# Recognition of YbcJ by an antibody Fv

YbcJ is a small bacterial ribosome-associated protein. The site considered here spans a helical region, neighbouring loops and part of a sheet, and it mixes methionine and aromatic side chains with acidic ones.

Target sequence: MATFSLGDHPHVDLCDLMKLEGWVESGAMAKIMISGGHVTVNGVKETRKRCKIVAGQKVEFDGESVTVTA

Starting Fv: VH: EVQLVQSGAEVKKPGSSVKVSCKASGGTSKFAIVSWVRQAPGQGLEWMGGILLIYGQTNYAQKFQGRVTITADESTSTAYMELSSLRSEDTAVYYCARGPINDYRGSVSWGQGTLVTVSS VL: NFMLTQPHSVSESPGKTVTISCTRSSGSIGSNFIYWYQQRPGSAPTTVIYRTDERPSGVPDRFSGSIDSSSNSASLTISGLKTEDEADYYCQSLTEEVSGLVFGGGTKLTVL

Modelled complex:
């Protein structure tokens, strides 16, 4: 199970998380995939490009997943 | 693994157009990009443009803007590159390359190349 | 956009180690993933490094990729050099544009 640590940050933007995980080649691609309804947060479709992801949430895209941790 | 098969070699006259096809087989993701890259004799790889397959969204290198058109037909898993107003400098091997938009999965597949010769 | 600059040629003896550089002209080399392709004469390119430092299945571990932020460059390193490694090598970066790519000029590796 892949994890992403927030470190000392309270959250991460969904589009930034996707780029940092290497799921997309750019922030522009992340925003396109999110607004197109291809990304879920805790199993629910999320279309807000700058949705703030907090510890405990699971993000999925195209067969990849990551769980965000503190 | 995705395999890419391109259309055969072509000989064209200056001023004409060429359309090269690139058919994918094997496991394919709707979240893929097809890129077109050419290589003139003795030269390096030159990016021409690409297409994001799920939306048909294209991006072209400035050098080819206005002369190149990249399209895809999802029903046949085939991408196309058409280059117009051909001149002798366009003589090259034309490659398609396909990879997922998500670099996490890694590898880019390359077609075998299509030689286009432009001569009078 | 930016350019990627590679040496035109490098040479080294079998068994030795060679490093091929790929220097980015503007912006940080670390901003986008770097790919390395091997091309033998008459053949299509094949991927030897993706995501800057990862090897596809089937590529020997003597191929490695790295980044040096102080020189703003990426490197392909081939250790235990074999005559079959003689080829042209290209680096390539993704851009911030959807589907945008930049290729280096290519490096001819000669194995003596």
């Amino acid at each position: 199970m892949a994890t992403f640590s927030l470190g000392d940050h309270p959250h991460v933007d969904l589009c930034d998380l996707m780029k940092l995980e290497g799921w997309v080649e750019s922030g522009a691609m992340a925003k396109i995939m999110i607004s197109g309804g291809h990304v879920t947060v805790n199993g629910v479709k999320e279309t807000r490009k700058r949705c703030k992801i907090v510890a405990g949430q699971k993000v999925e895209f195209d067969g990849e997943s990551v769980t965000v941790t503190a | 693994e995705v395999q890419l098969v391109q259309s055969g070699a072509e000989v064209k006259k200056p001023g004409s157009s060429v359309k090269v096809s690139c058919k994918a087989s094997g496991g394919t993701s709707k979240f893929a990009i097809v890129s077109w890259v050419r290589q003139a004799p003795g030269q390096g790889l030159e990016w021409m443009g690409g297409i994001l397959l799920i939306y048909g969204q294209t991006n072209y290198a400035q050098k080819f803007q206005g002369r190149v058109t990249i399209t895809a037909d999802e029903s046949t898993s085939t991408a196309y590159m058409e280059l117009s107003s051909l001149r002798s400098e366009d003589t090259a091997v034309y490659y398609c390359a396909r990879g997922p938009i998500n670099d996490y999965r890694g590898s880019v597949s390359w077609g075998q190349g299509t030689l286009v010769t432009v001569s009078s | 956009n930016f350019m990627l600059t590679q040496p035109h040629s490098v040479s080294e003896s079998p068994g030795k180690t060679v490093t091929i550089s790929c220097t980015r002209s503007s912006g940080s080399i670390g901003s986008n993933f770097i790919y390395w392709y091997q091309q033998r004469p008459g053949s299509a390119p094949t991927t030897v490094i993706y995501r800057t430092d990862e090897r596809p299945s089937g590529v020997p571990d003597r191929f490695s990729g790295s980044i040096d932020s102080s020189s703003n460059s990426a490197s392909l390193t081939i250790s235990g050099l074999k005559t079959e490694d003689e080829a042209d090598y290209y680096c390539q970066s993704l851009t911030e544009e959807v589907s945008g790519l930049v290729f280096g000029g290519g490096t001819k590796l000669t194995v003596l």

All structures and outcomes are computed predictions, and none has been confirmed by experiment. Residues are numbered sequentially along each chain, not by an antibody convention. Each mutant is compared with the parent, meaning the best design up to that point.

## Heavy-chain CDR1 and the methionine patch

For the heavy-chain F31R mutant, predicted affinity declines. The parent's Phe31 lies against target Met33, His38, Phe61 and Asp62. Arginine could in principle pair with the aspartate, but its charge probably suits the rest of this patch poorly. The mutant cannot be placed reliably on the target, so its contacts are unknown.

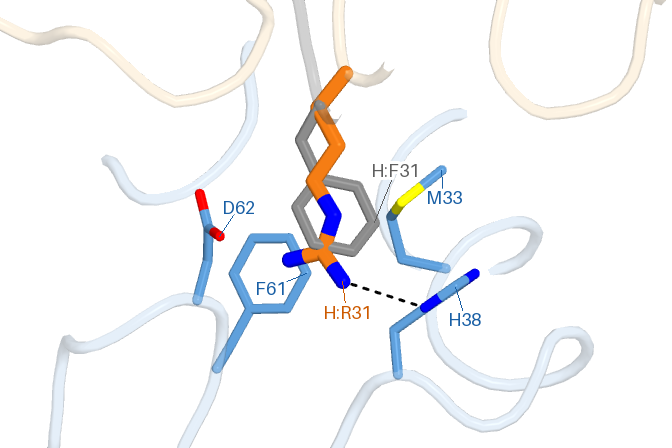
Heavy-chain F31R, with the old side chain in gray, the new one in orange, and target Met33, His38, Phe61 and Asp62 in blue. These views use one predicted model apiece and draw its polar contacts as dashes; a bond that most other predictions lack is treated as absent in the text.

The heavy-chain I33F mutant is predicted to be a worse binder than the parent. Ile33 rests on target Met29, an aliphatic group against a flexible, nonpolar thioether. A rigid ring may be too bulky here, although the mutant complex is too uncertain to show a clash.

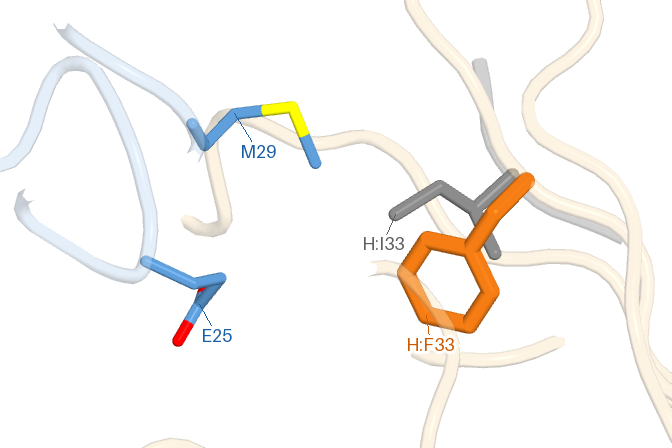
Heavy-chain I33F beside target Glu25 and Met29.

The computed outcome of heavy-chain F31L and I101V with light-chain S99L is a large improvement, and this mutant becomes the parent. Heavy-chain Leu31 retains target Met33, His38 and Asp62, while heavy-chain Val101 retains target Met29 and Met33. Both give up target Phe61, which heavy-chain Asn102 now reaches, along with target Asp62. Light-chain residue 99 keeps its backbone hydrogen bond to target Glu25. The smaller heavy-chain side chains may let CDR3 settle closer, but no one substitution can take the credit.

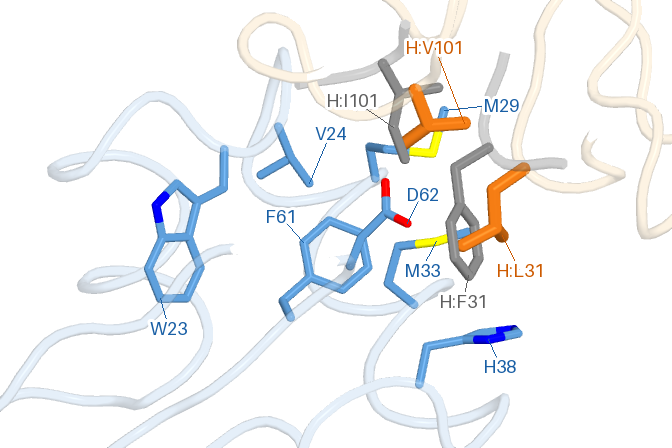
Heavy-chain I101V and F31L among target Trp23, Val24, Met29, Met33, His38, Phe61 and Asp62.

Grafting heavy-chain L31V onto the parent greatly loosens its modelled grip. Valine still meets target Met33 and His38 but exchanges Asp62 for Phe61. Elsewhere, heavy-chain Leu52 gains target Met33, and heavy-chain Asn102 hydrogen-bonds to target Glu64. A shorter, β-branched side chain may fit less well, though the contacts do not explain so large a loss.

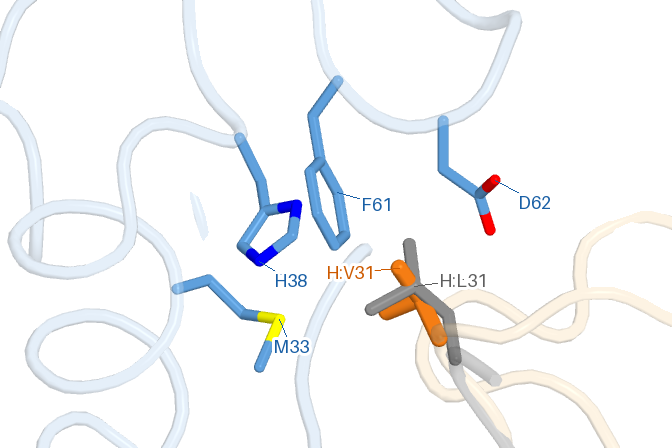
Heavy-chain L31V beside target Met33, His38, Phe61 and Asp62.

## The CDR3 loops and their neighbours

Given heavy-chain Y104R, binding is expected to be essentially unaltered, and the parent stays. Tyr104 hydrogen-bonds to the backbone of target Glu21 and lies against target Gly22, Trp23 and Glu64. Arginine keeps the hydrogen bond and replaces the packing with a salt bridge to Glu64, while heavy-chain Asn102 loses its packing against target Phe61 and Asp62. The new charge pair may roughly repay these losses.

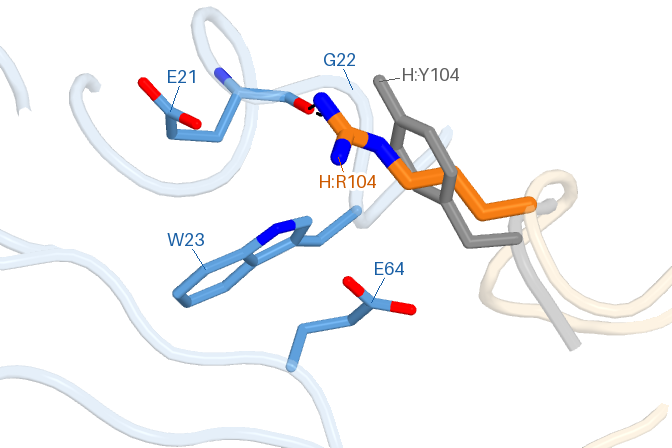
Heavy-chain Y104R with target Glu21, Gly22, Trp23 and Glu64.

Together, heavy-chain L31A, Q57D and N102I badly hurt predicted binding. With no dependable structure for the mutant, only the parent offers clues. Alanine removes most of the side chain that covers target Met33, His38 and Asp62, and isoleucine cannot reproduce the asparagine's hydrogen bond to the Asp62 backbone. Heavy-chain Gln57 only grazes target Ile32, but aspartate adds negative charge near an acidic target. Any of these could contribute.

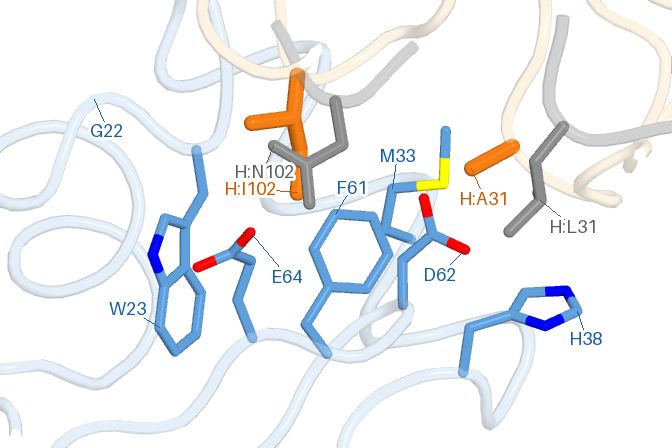
Heavy-chain N102I and L31A among target Gly22, Trp23, Met33, His38, Phe61, Asp62 and Glu64.

For heavy-chain Y104R combined with light-chain G30D and N32L, computed affinity falls sharply. The arginine still bonds to the backbone of target Glu21 but forms no salt bridge, and heavy-chain Asn102 again loses packing. Light-chain residue 30 has no persistent contact in either form, and light-chain Leu32 loses the asparagine's marginal touch on target Glu25. Since Y104R alone is neutral, the light-chain pair is implicated, perhaps through an altered CDR1 shape.

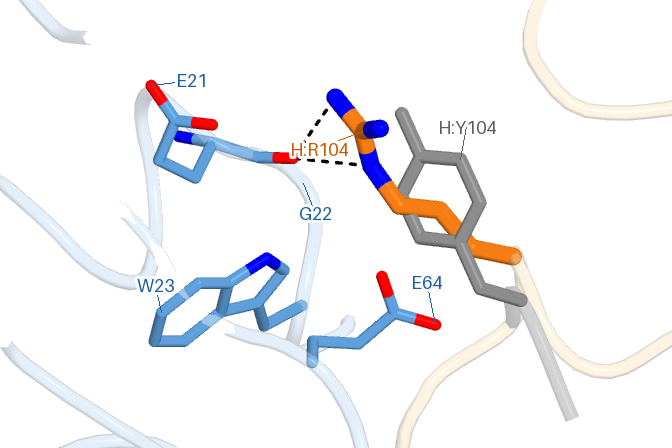
Heavy-chain Y104R in the triple mutant, with target Glu21, Gly22, Trp23 and Glu64.

The light-chain V98I mutant is predicted to bind about as well as the parent and is not carried forward. Valine contacts target Ala28, whereas isoleucine meets Met29 and Ile32 along the same helix. One nonpolar contact apparently serves as well as the other.

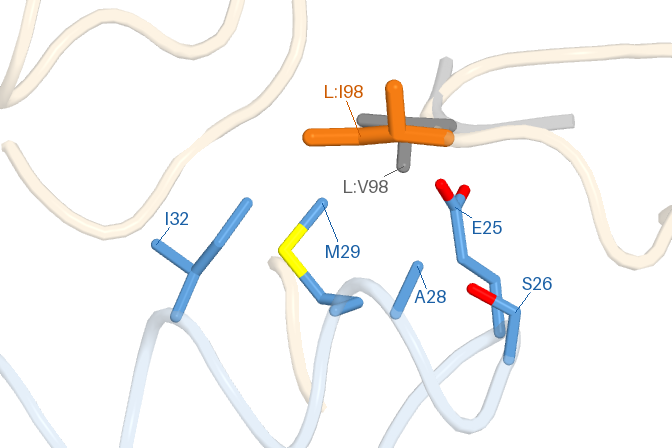
Light-chain V98I near target Glu25, Ser26, Ala28, Met29 and Ile32.

The modelled outcome of heavy-chain N102L is a loss of engagement. Asn102 sits against target Trp23, Phe61 and Asp62 and hydrogen-bonds to the Asp62 backbone. Leucine, similar in size, keeps both aromatic neighbours and reaches target Glu64 but loses Asp62. Heavy-chain Ile33, Leu52 and Asp103 gain contacts with target Met29, Met33 and Trp23, respectively, without making up the deficit. The polar amide thus seems worth more here than added hydrophobic surface.

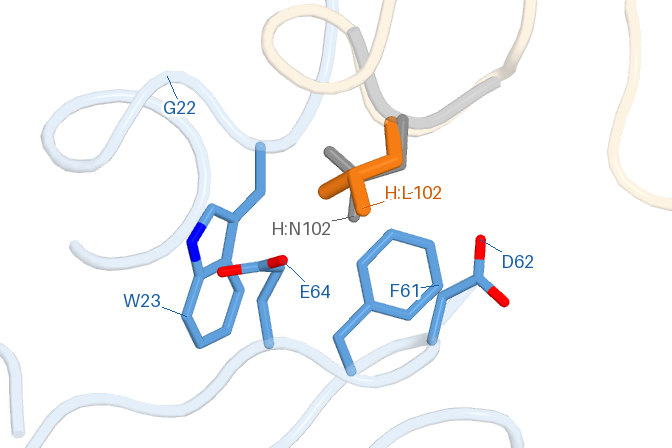
Heavy-chain N102L with target Gly22, Trp23, Phe61, Asp62 and Glu64.

## The rim at target Ile32 and His38

Introducing heavy-chain L31Y and Y55S with light-chain V98E greatly weakens the predicted grip. Heavy-chain Tyr31 covers target Met33, His38, Phe61 and Asp62 and hydrogen-bonds to His38. Heavy-chain Ser55, however, loses the original tyrosine's own bond to His38 and its packing against target Ile32. Light-chain Glu98 only brushes target Ala28, and heavy-chain Val101 and Asn102 both lose packing. The richer contacts at one position appear to be outweighed, though the blame cannot be apportioned.

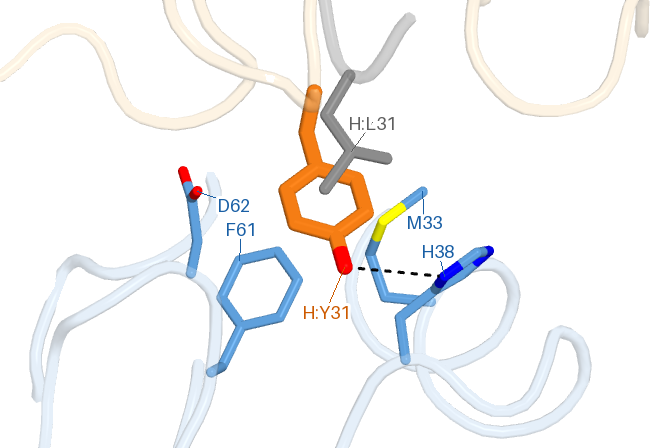
Heavy-chain L31Y beside target Met33, His38, Phe61 and Asp62.

Given heavy-chain L31T, I54Y and Y55R, binding is expected to be much diminished. The threonine makes no lasting contact with the patch that leucine covers. The arginine still leans on target Ile32 but lacks the hydrogen bond to target His38. The new tyrosine lies against target Gly36 and His38, where isoleucine only skims His38, and heavy-chain Leu52 gains target Met33. These additions apparently cannot replace what is lost.

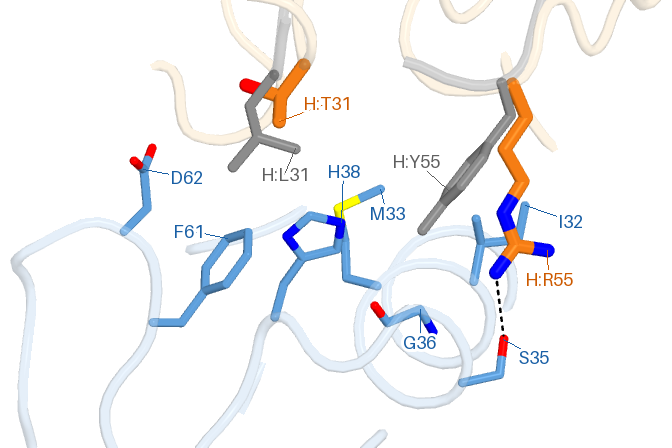
Heavy-chain L31T and Y55R among target Ile32, Met33, Ser35, Gly36, His38, Phe61 and Asp62.

## Around the target loop from Gly22 to Glu25

The heavy-chain D103Y substitution is neutral for predicted binding and is not retained. Asp103 scarcely reaches target Trp23, whereas Tyr103 forms a backbone-to-backbone hydrogen bond with it and covers target Val24 and Glu25. The contacts do not reveal why this brings no benefit.

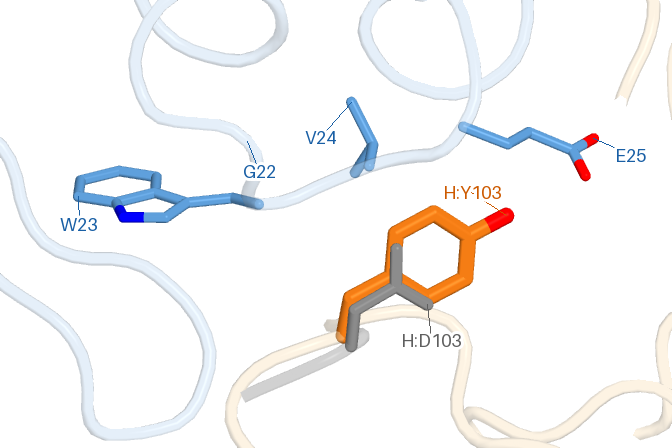
Heavy-chain D103Y along target Gly22, Trp23, Val24 and Glu25.

For the light-chain L94A mutant, predicted affinity improves, making it the new parent. Both side chains touch target Glu25, and across the interface heavy-chain Leu31 gains target Phe61. A methyl group may preserve the contact while crowding the charged glutamate less.

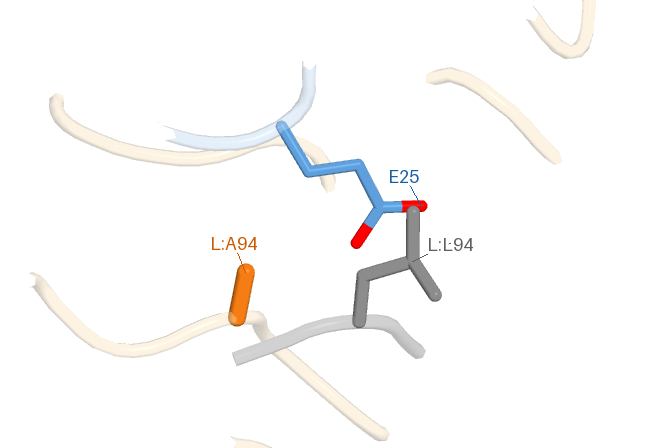
Light-chain L94A next to target Glu25.

The light-chain R51H mutant is modelled as about the equal of the parent, which is kept. Arg51 hydrogen-bonds to the backbone of target Gly22, while the shorter histidine only grazes Gly22 and Glu25. Heavy-chain Leu31 also loses target Phe61. Neither lost interaction seems essential, which cautions against crediting the Phe61 contact for the preceding gain.

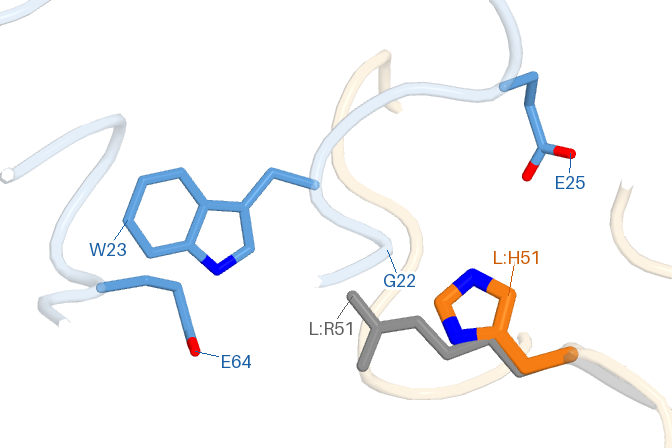
Light-chain R51H near target Gly22, Trp23, Glu25 and Glu64.

The computed outcome of heavy-chain Y55L and N102D with light-chain E96D is a large loss. The mutant's placement is unreliable, so any explanation rests on the parent. Leucine lacks the hydroxyl with which heavy-chain Tyr55 can bond to target His38, and heavy-chain Asp102 would put a negative charge beside target Asp62. Light-chain Glu96 has only a glancing contact with target Ala28, making its substitution the least obvious cause.

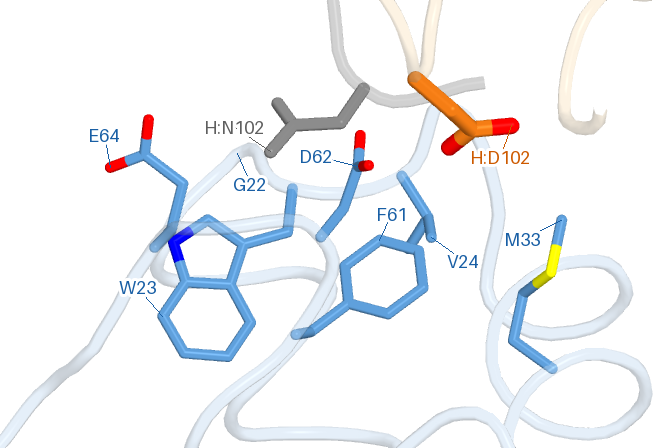
Heavy-chain N102D among target Gly22, Trp23, Val24, Met33, Phe61, Asp62 and Glu64.

Grafting heavy-chain D103P onto the parent greatly tightens its predicted grip, and the substitution is kept. In this parent Asp103 has no stable target contact, whereas proline nestles against target Trp23 and Glu25. Heavy-chain Asn102 gains a hydrogen bond to the backbone of target Asp62, and light-chain Tyr35 now touches and hydrogen-bonds to target Glu25. Heavy-chain Leu31 releases target Phe61. Tyrosine also removes the charge and adds contacts, yet brings no gain in the earlier parent, so proline's advantage may lie in restraining the loop.

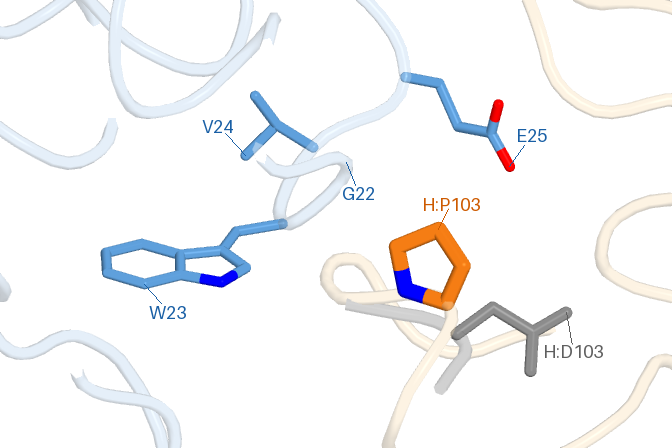
Heavy-chain D103P along target Gly22, Trp23, Val24 and Glu25.

## The interface as a whole

The best design carries heavy-chain F31L, I101V and D103P with light-chain L94A and S99L, and it is predicted to bind far better than the starting Fv.

Final Fv: VH: EVQLVQSGAEVKKPGSSVKVSCKASGGTSKLAIVSWVRQAPGQGLEWMGGILLIYGQTNYAQKFQGRVTITADESTSTAYMELSSLRSEDTAVYYCARGPVNPYRGSVSWGQGTLVTVSS VL: NFMLTQPHSVSESPGKTVTISCTRSSGSIGSNFIYWYQQRPGSAPTTVIYRTDERPSGVPDRFSGSIDSSSNSASLTISGLKTEDEADYYCQSATEEVLGLVFGGGTKLTVL

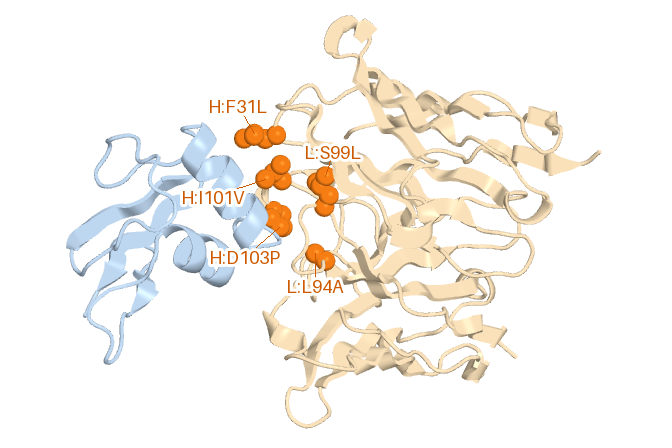
The final complex, with YbcJ in pale blue, the Fv in pale orange and the side chains that differ from the start as orange spheres.

The predictions favor moderately sized nonpolar side chains over target Met29 and Met33, supplied by heavy-chain Leu31, Leu52 and Val101. At the rim, heavy-chain Tyr55 offers a ring to target Ile32 and a hydrogen bond to target His38, although its contribution is never tested alone. Heavy-chain CDR3 does best with a neutral amide at 102, facing the backbone of target Asp62, and proline at 103, against target Trp23 and Glu25. That glutamate also suits a small light-chain residue at 94 and a hydrogen-bond donor in light-chain Tyr35.

There is latitude for arginine at heavy-chain 104, histidine at light-chain 51 and isoleucine at light-chain 98, each taken singly. In the heavy chain, the predictions disfavor arginine or valine at 31, phenylalanine at 33 and leucine at 102, and every combination that replaces Tyr55 or Asn102 fares badly. On this surface, they appear to reward close fit and well-placed polar groups more than added bulk.